The target was the 4-hydroxyphenylacetate 3-monooxygenase coupling protein from Maritimibacter, or possibly one domain of it. Its binding site ran from a helix near the N-terminus, across several strands, to a further helix and the loop that follows it. The starting design was a 90-residue minibinder that met this surface with several helices and a long loop.

Target sequence: MTTPDIDPALFRDAMSRLAASVNIITTEHDGTRRGCTATAVCSLSDTPASLIVCLNRGSSTGQLIQASGIVGVNLCDSADNDTAALFASKADDKFRPGMWDEGVVTGAPLLRSAVAGFEGRVVEAKAFGSHIIFIVEIVAVTVADQARAPLLYLNRAFGAFAAH

Starting binder: SEENERIIDELGRLLRRFQDEGDESPELVERIKALIFQLARNGAMSEFLDSQDGSVRRALRRFHDEHMEGDLLMDALPSEDEDDDDRRRR

Co-folded model of the target and the binder:
């Protein structure tokens, strides 16, 4: 017996229930910076320190990552929804002055307001369906000194965490 | 809310101009983006999607493909090949 077809609308509705942190994925190559907002980020290992990042195959950010081999992962603060919205659009000149640092190890753009920032190098990239899976070995980490609430995405809405 | 109803109505009208009239002026594009993210901030994106017919939802998908990036709307948008989303939700 073959696997039944999955209703795409039902699948998407179910996925909207999966709470996720909002990230801005960045890279730099030969003076060009690119970035996009993404929720498909998860930890992989701490030996070595590593993350998974998934981006659409058509993503200009993902294409530049393949060329540069470097990745910035920027966990947005709950107050960063305007920046998250900006990086979810195809716009020129998204890297506004005063908001970004160059990563000291890789040069990847790091968001000053982020709850946490990671610099990494791509150790593997694998296409699957519409997306590329990047395995990223982390080479630098920054964590905000003060308590900050991460920006979340759930039920197609921006939100913040509230503990029980 | 009354604010969300106004945003929903405006976004629907602007997406029809984008799709049906081929209006891709920078002002229209930026307004559509602003309304999309205002709905996400207000938690009203699902209400918008449920209130619109399939042609508007497909226009939103085309708008996303042309003017947006990343995965924030991927759990909301029909694929190009999807042909019955209006009727399946009823």
């Amino acid at each position: 017996m073959t696997t039944p077809d999955i209703d795409p609308a039902l699948f998407r509705d179910a996925m909207s229930r999966l709470a996720a942190s909002v990230n801005i994925i960045t890279t730099e190559h030969d003076g060009t910076r690119r970035g996009c907002t993404a929720t498909a980020v998860c930890s992989l290992s701490d030996t070595p320190a590593s993350l998974i990042v998934c981006l659409n195959r058509g993503s200009s950010t993902g294409q530049l990552i393949q060329a540069s081999g470097i990745v910035g992962v920027n966990l947005c603060d709950s107050a960063d929804n305007d920046t998250a919205a900006l990086f979810a659009s195809k716009a020129d000149d998204k890297f506004r002055p005063g908001m970004w640092d160059e990563g000291v190890v890789t040069g990847a753009p790091l968001l000053r307001s982020a709850v946490a920032g990671f610099e990494g190098r791509v150790v593997e990239a694998k296409a699957f369906g519409s997306h590329i899976i990047f395995i990223v070995e982390i080479v630098a980490v920054t964590v905000a000194d003060q308590a900050r609430a991460p920006l979340l995405y759930l039920n197609r809405a921006f939100g913040a965490f509230a503990a029980h | 809310s009354e604010e969300n109803e106004r945003i929903i109505d405006e976004l629907g009208r602007l997406l029809r101009r984008f799709q049906d009239e081929g209006d891709e002026s920078p002002e229209l594009v930026e307004r559509i983006k602003a309304l999309i993210f205002q709905l996400a901030r207000n938690g009203a994106m699902s209400e918008f999607l449920d209130s619109q017919d399939g042609s508007v939802r497909r226009a939103l998908r085309r708008f996303h493909d042309e003017h947006m990036e990343g995965d924030l709307l991927m759990d909301a948008l029909p694929s190009e090949d999807e042909d019955d989303d209006d009727r399946r939700r009823r």

All structures, and all verdicts on whether a change strengthened, weakened or maintained binding, came from computation rather than measurement. Each variant was built on the best design so far, called the baseline, and compared with it. Residues belong to the binder unless marked as the target's.

The first variant was S46D/D75Q. S46, in helix 3, hydrogen-bonded to target R156, while D75, in the long loop, formed a salt bridge with the same arginine and touched target S16. The variant was predicted to bind worse. D46 gained a salt bridge to the arginine, but Q75 kept only a backbone hydrogen bond to it, suggesting that the charge was more useful in the loop.

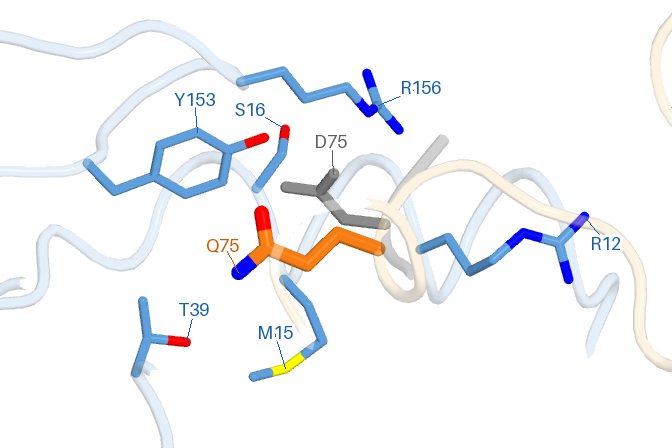
D75Q near target S16, Y153 and R156, with the old side chain gray, the new one orange and target residues blue. The close-ups each come from a single predicted structure, whose polar contacts are dashed; only those that persist from model to model count as bonds in the text.

D71N/L77A altered two loop residues: D71 hydrogen-bonded to target T39 and the backbone of target T39 and A40, and the backbone of L77 bonded to target R12. Predicted affinity decreased sharply, and no reliable pose emerged. Asparagine lacks the charge that suits aspartate to backbone NH groups, a plausible cause, though L77A may have contributed.

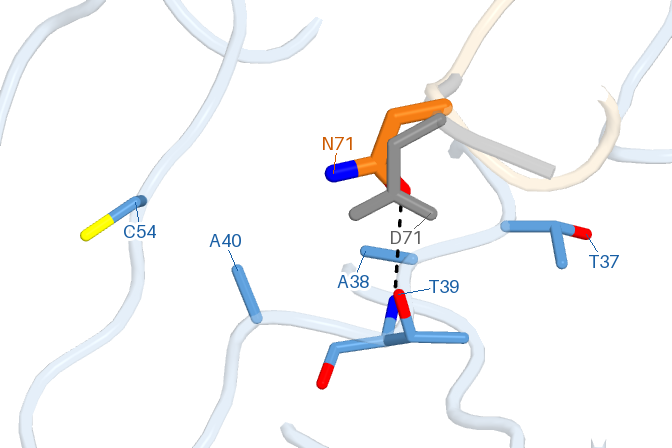
D71N beside target T37, A38, T39 and A40.

In A40G/E82F, the original alanine in helix 2 lay against target F158, sharing a backbone hydrogen bond, and the glutamate in helix 5 touched target P8 and paired with target R12. The calculation strongly disfavored the variant. G40 kept the bond but lost the packing, F82 merely touched target A9, and D71 lost its bonds to target T39. Either swap could have loosened the interface.

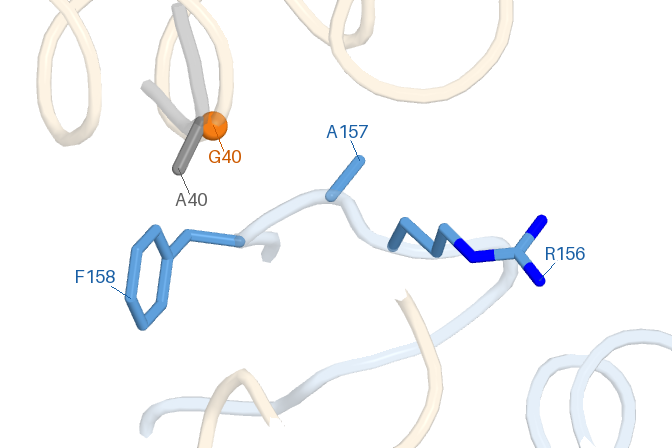
A40G beside target R156, A157 and F158.

L73I/E82H replaced the same glutamate along with a loop leucine that grazed target Y153. It was predicted to diminish binding. I73 remained peripheral, H82 found no stable partner, and D71 again shifted from target T39 toward target H131. The missing salt bridge to target R12 was the likelier cause.

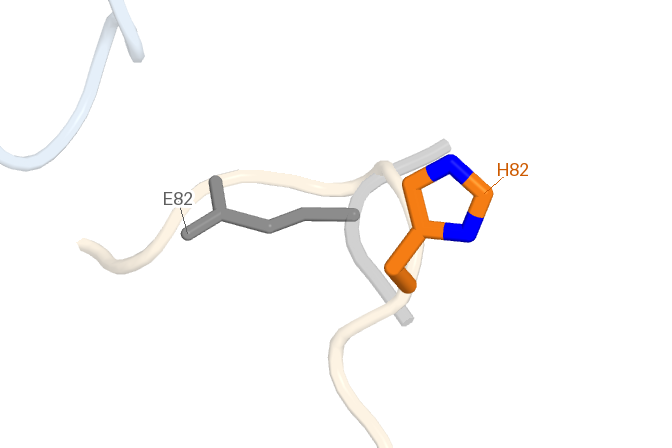
E82H, with the old binder laid onto the new pose and no target residue close enough to draw.

E69L/A76S also lay in the loop. E69 touched target C36 and K90, shared a backbone bond with target A88 and paired with target K94; A76 rested on target R156. This variant was predicted to bind far worse and could not be placed with confidence. Leucine cannot balance a lysine's charge, which may explain the result, although the serine was not tested alone.

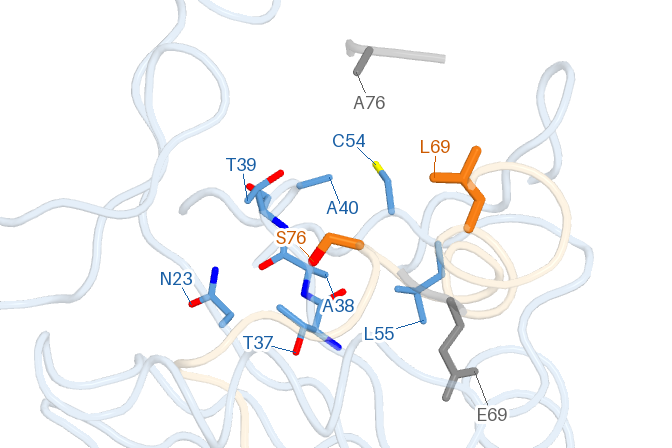
E69L/A76S laid onto the earlier design's pose, near target T37, A38, T39 and A40.

L49P/E82Y changed a helix 3 leucine that packed against target R156, together with the glutamate paired with target R12. Predicted affinity fell steeply, leaving no dependable pose. Proline probably disturbed the helix, and tyrosine could not supply the salt bridge.

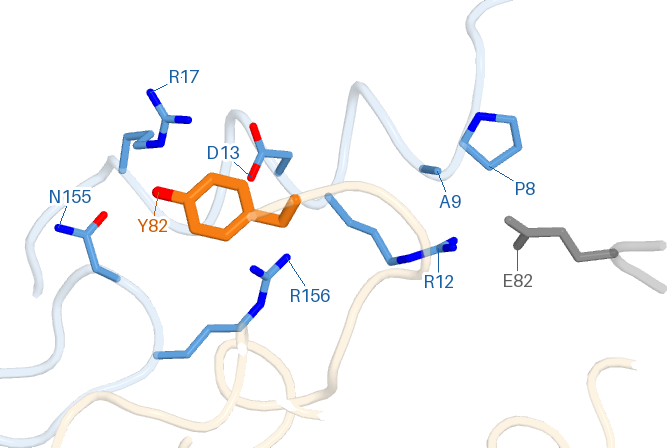
E82Y laid onto the earlier design's pose, near target P8, A9 and R12.

E66Q/L72I involved a helix 4 glutamate at the fringe of target K90 and a loop leucine lying on target T37, Y153 and F158. Predicted affinity was essentially unchanged. Q66 stayed marginal, while I72 retained that packing and added target V22 and T39. D71 traded its bonds to target T39 for bonds to target N56 and H131, so this shift was not always costly. The hydrophobic patch apparently accepted either isomer, and the baseline was kept.

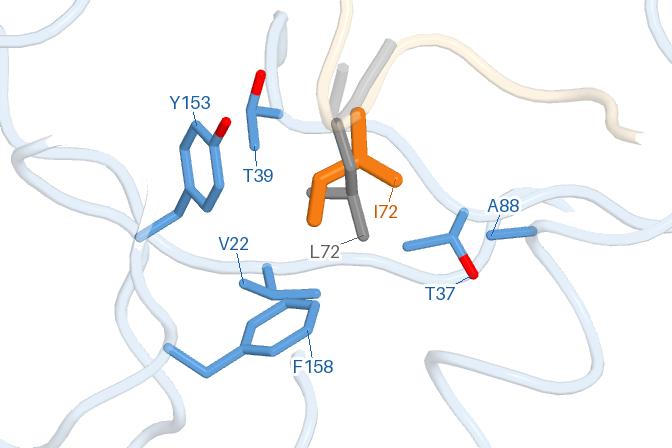
L72I among target V22, T37, T39, Y153 and F158.

S46D/M68Q revisited the serine bonded to target R156 and changed a loop methionine that only brushed target A88, S89 and K90. It was heavily disfavored by the calculation, with no trustworthy pose. The contacts offered no clear explanation, though both variants containing D46 had fared poorly.

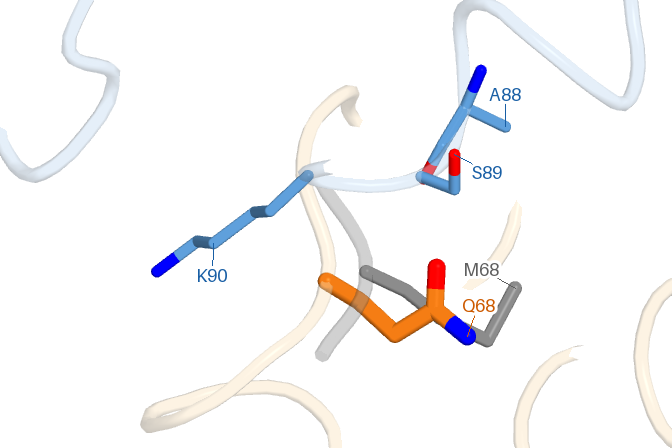
M68Q beside target A88, S89 and K90.

L49Q/A76W replaced two nonpolar residues that both lay against target R156. The pair was predicted to diminish binding greatly, and its placement was uncertain. Tryptophan may have been too bulky for the alanine's space, or glutamine a poor substitute for the leucine's packing.

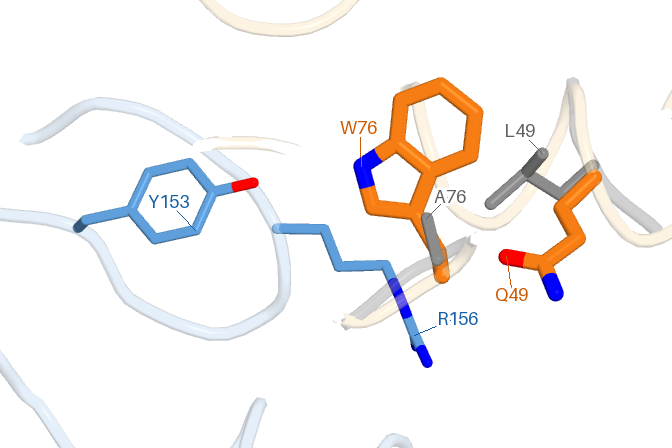
A76W and L49Q near target Y153 and R156.

F37L/E66K changed a helix 2 phenylalanine spanning target A85, A88 and F158, and the glutamate skirting target K90. The variant was predicted to bind worse. L37 reached only target A85, while K66 remained at the edge. Reduced coverage of this nonpolar surface was the likely reason.

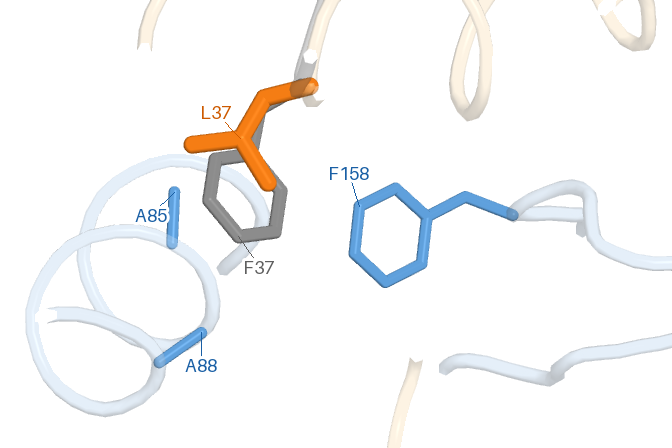
F37L beside target A85, A88 and F158.

M45Y/E69D combined a swap in helix 3, where methionine touched target R156, with a shortening of the acid paired with target K94. A large decrease in affinity was predicted. Y45 still touched the arginine and D69 kept the salt bridge, but D69 left target C36 and D71 lost its bonds to target T39. The loop appeared to have been unseated, though by which swap was unclear.

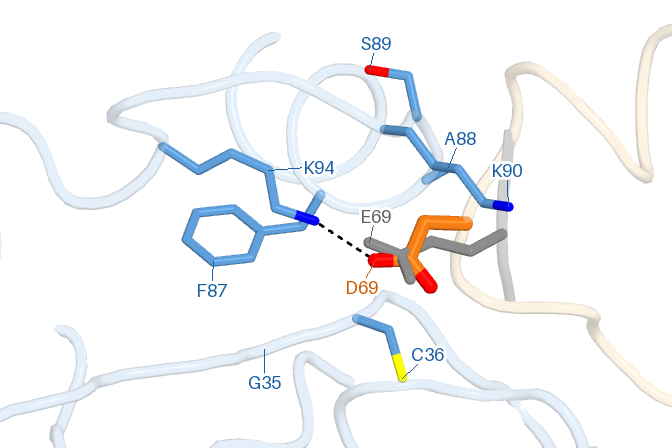
E69D near target C36, A88, S89, K90 and K94.

E66Q/E69R removed the negative charges bordering target K90 and pairing with target K94. The calculation disfavored it by a wide margin and gave no convincing pose. Because E66Q had been tolerated earlier, the probable cause was an arginine facing these lysines.

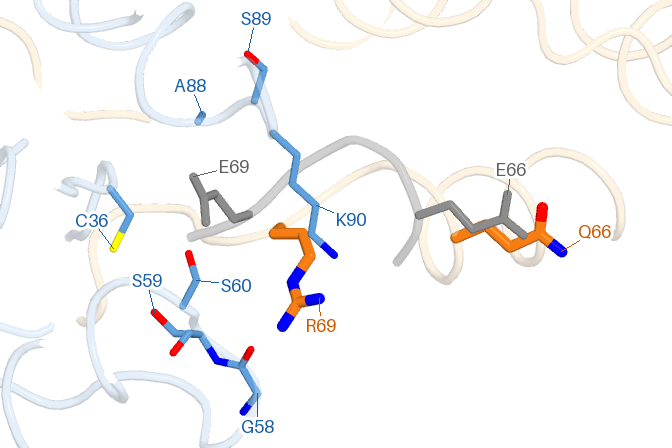
E69R/E66Q laid onto the earlier design's pose, near target C36, A88, S89 and K90.

A40I/S46N enlarged the alanine on target F158 and the serine bonded to target R156. It was predicted to boost binding and became the baseline. I40 extended its packing to target A157, and N46 added a hydrogen bond to the backbone of target N155, although F37 lost touch with target F158. Both longer side chains reached new partners, so either may have helped.

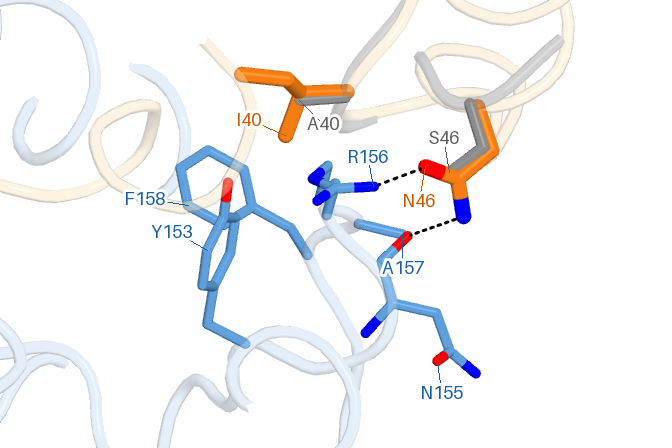
A40I and S46N beside target N155, R156, A157 and F158.

K33H/E69D was made on this new baseline. There K33, in helix 2, touched target S89 and bonded to the backbone of target K90, while E69 still paired with target K94. Predicted affinity increased, and both swaps were carried forward. H33 bonded to the backbone of target A85 and packed on target A88 and S89; D69 retained the salt bridge and the contact with target C36; F37 regained target F158. Removing a positive charge near the target's lysines may have helped. E69D had also appeared in a much poorer variant, so its effect seemed to depend on the accompanying swaps.

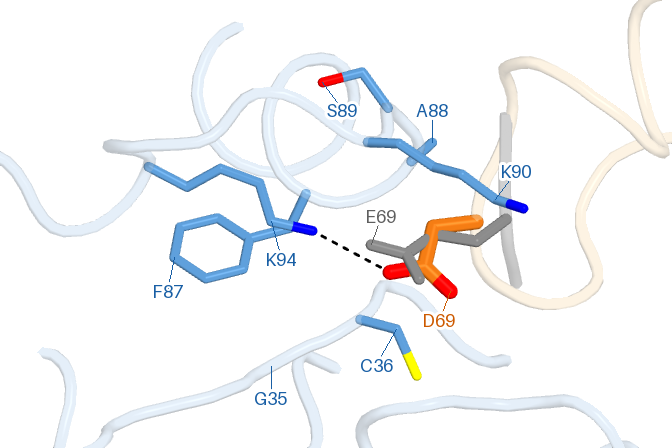
E69D among target C36, A88, S89, K90 and K94.

F37W/L72A enlarged the ring on target A85, A88 and F158 and trimmed the leucine on target T37, Y153 and F158. The variant was predicted to bind much worse. W37 preserved the ring's contacts, but A72 made no lasting ones, and D71 lost its bonds to target T39. Alanine was probably too small to seat the loop on the aromatic patch.

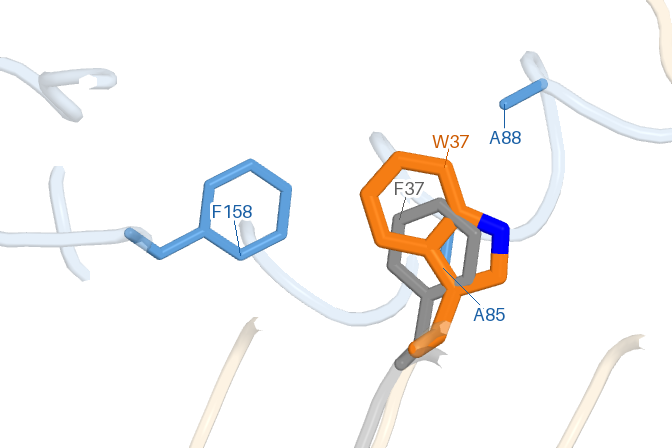
F37W beside target A85, A88 and F158.

R41F/D75E altered two salt-bridge partners: R41 in helix 2 paired with target D82, and D75 paired with target R156 while bonding to target Y153. The calculation disfavored this combination. F41 only packed on target N81, and E75 touched target M15, losing the salt bridge and the tyrosine bond. Position 75 seemed to need aspartate's length as well as its charge, though the loss of R41 may also have counted.

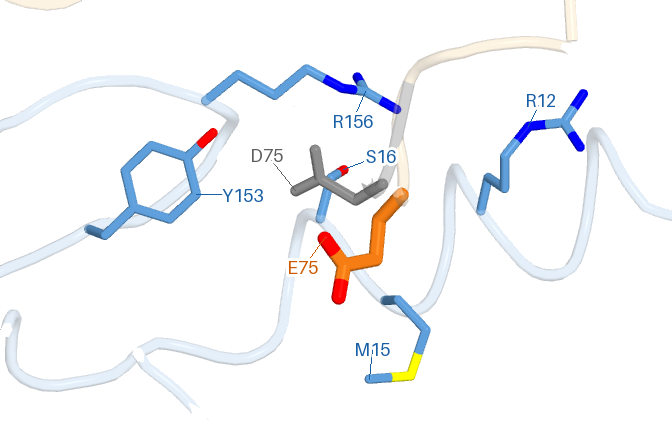
D75E near target M15, S16, Y153 and R156.

L72V/M74E changed the leucine on target T37, Y153 and F158 and a loop methionine in faint contact with target R12. It was predicted to bind better and was adopted as the baseline. V72 kept both aromatic partners, E74 lay loosely near target R12, N56 and H131, and D75 gained packing on target Y153. Valine may have let the loop settle closer, or the added charge may have suited the nearby arginine; the contacts did not settle the question.

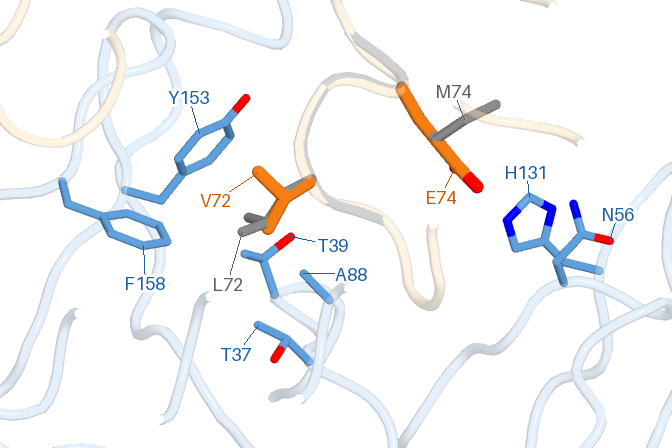
L72V and M74E near target N56, H131, Y153 and F158.

I40T/L49F replaced the isoleucine on target A157 and F158 and the leucine that by then only grazed target R156. Predicted binding stayed about level, so neither swap was retained. T40 made the same contacts as I40, suggesting that a beta-branched side chain sufficed, and F49 remained peripheral.

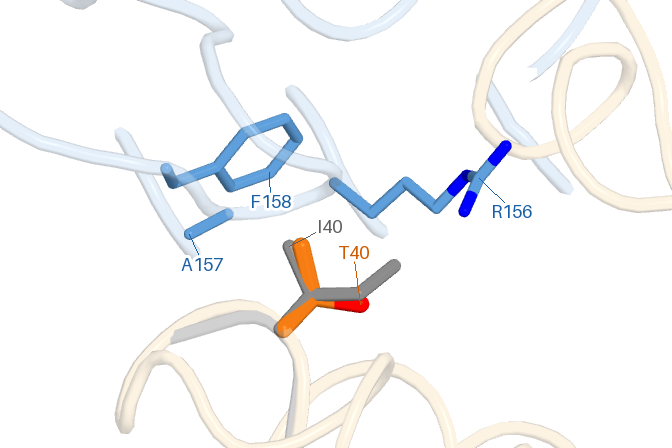
I40T beside target R156, A157 and F158.

The best design overall therefore carried K33H/A40I/S46N/E69D/L72V/M74E. It was predicted to bind far better than the starting design, with a confidently modelled interface.

Final binder: SEENERIIDELGRLLRRFQDEGDESPELVERIHALIFQLIRNGAMNEFLDSQDGSVRRALRRFHDEHMDGDVLEDALPSEDEDDDDRRRR

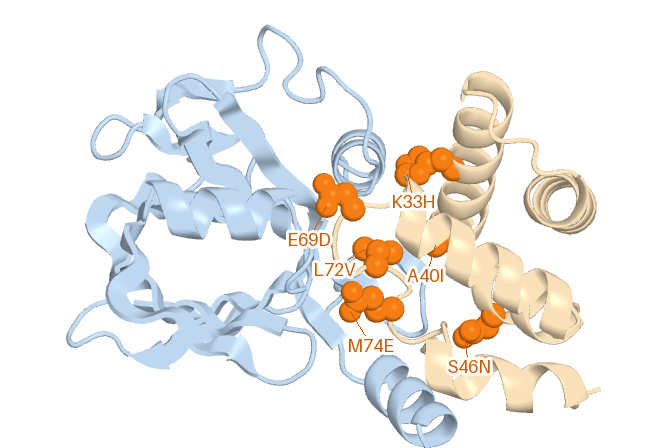
The final complex, with the target pale blue, the binder pale orange and side chains differing from the start as orange spheres.

Because the swaps came in pairs, preferences at single positions remained inferences. The predictions favored a binder with well-placed acids: glutamate or aspartate at 69 for target K94, aspartate at 71 for the backbone around target T39 and A40, aspartate at 75 for target R156, and glutamate at 82 for target R12. Around target F158 and its neighbors, they favored phenylalanine at 37, isoleucine or threonine at 40, and a branched aliphatic residue at 72, with valine in the best design. Histidine at 33 and asparagine at 46 added hydrogen bonds to the target's backbone.

The calculations argued against neutralizing or reversing those acids, lengthening D75, or shrinking the nonpolar contacts to leucine at 37, glycine at 40 or alanine at 72. Variants with aspartate at 46, proline in helix 3 or a replacement for A76 were also disfavored, although their accompanying swaps may have shared the cost.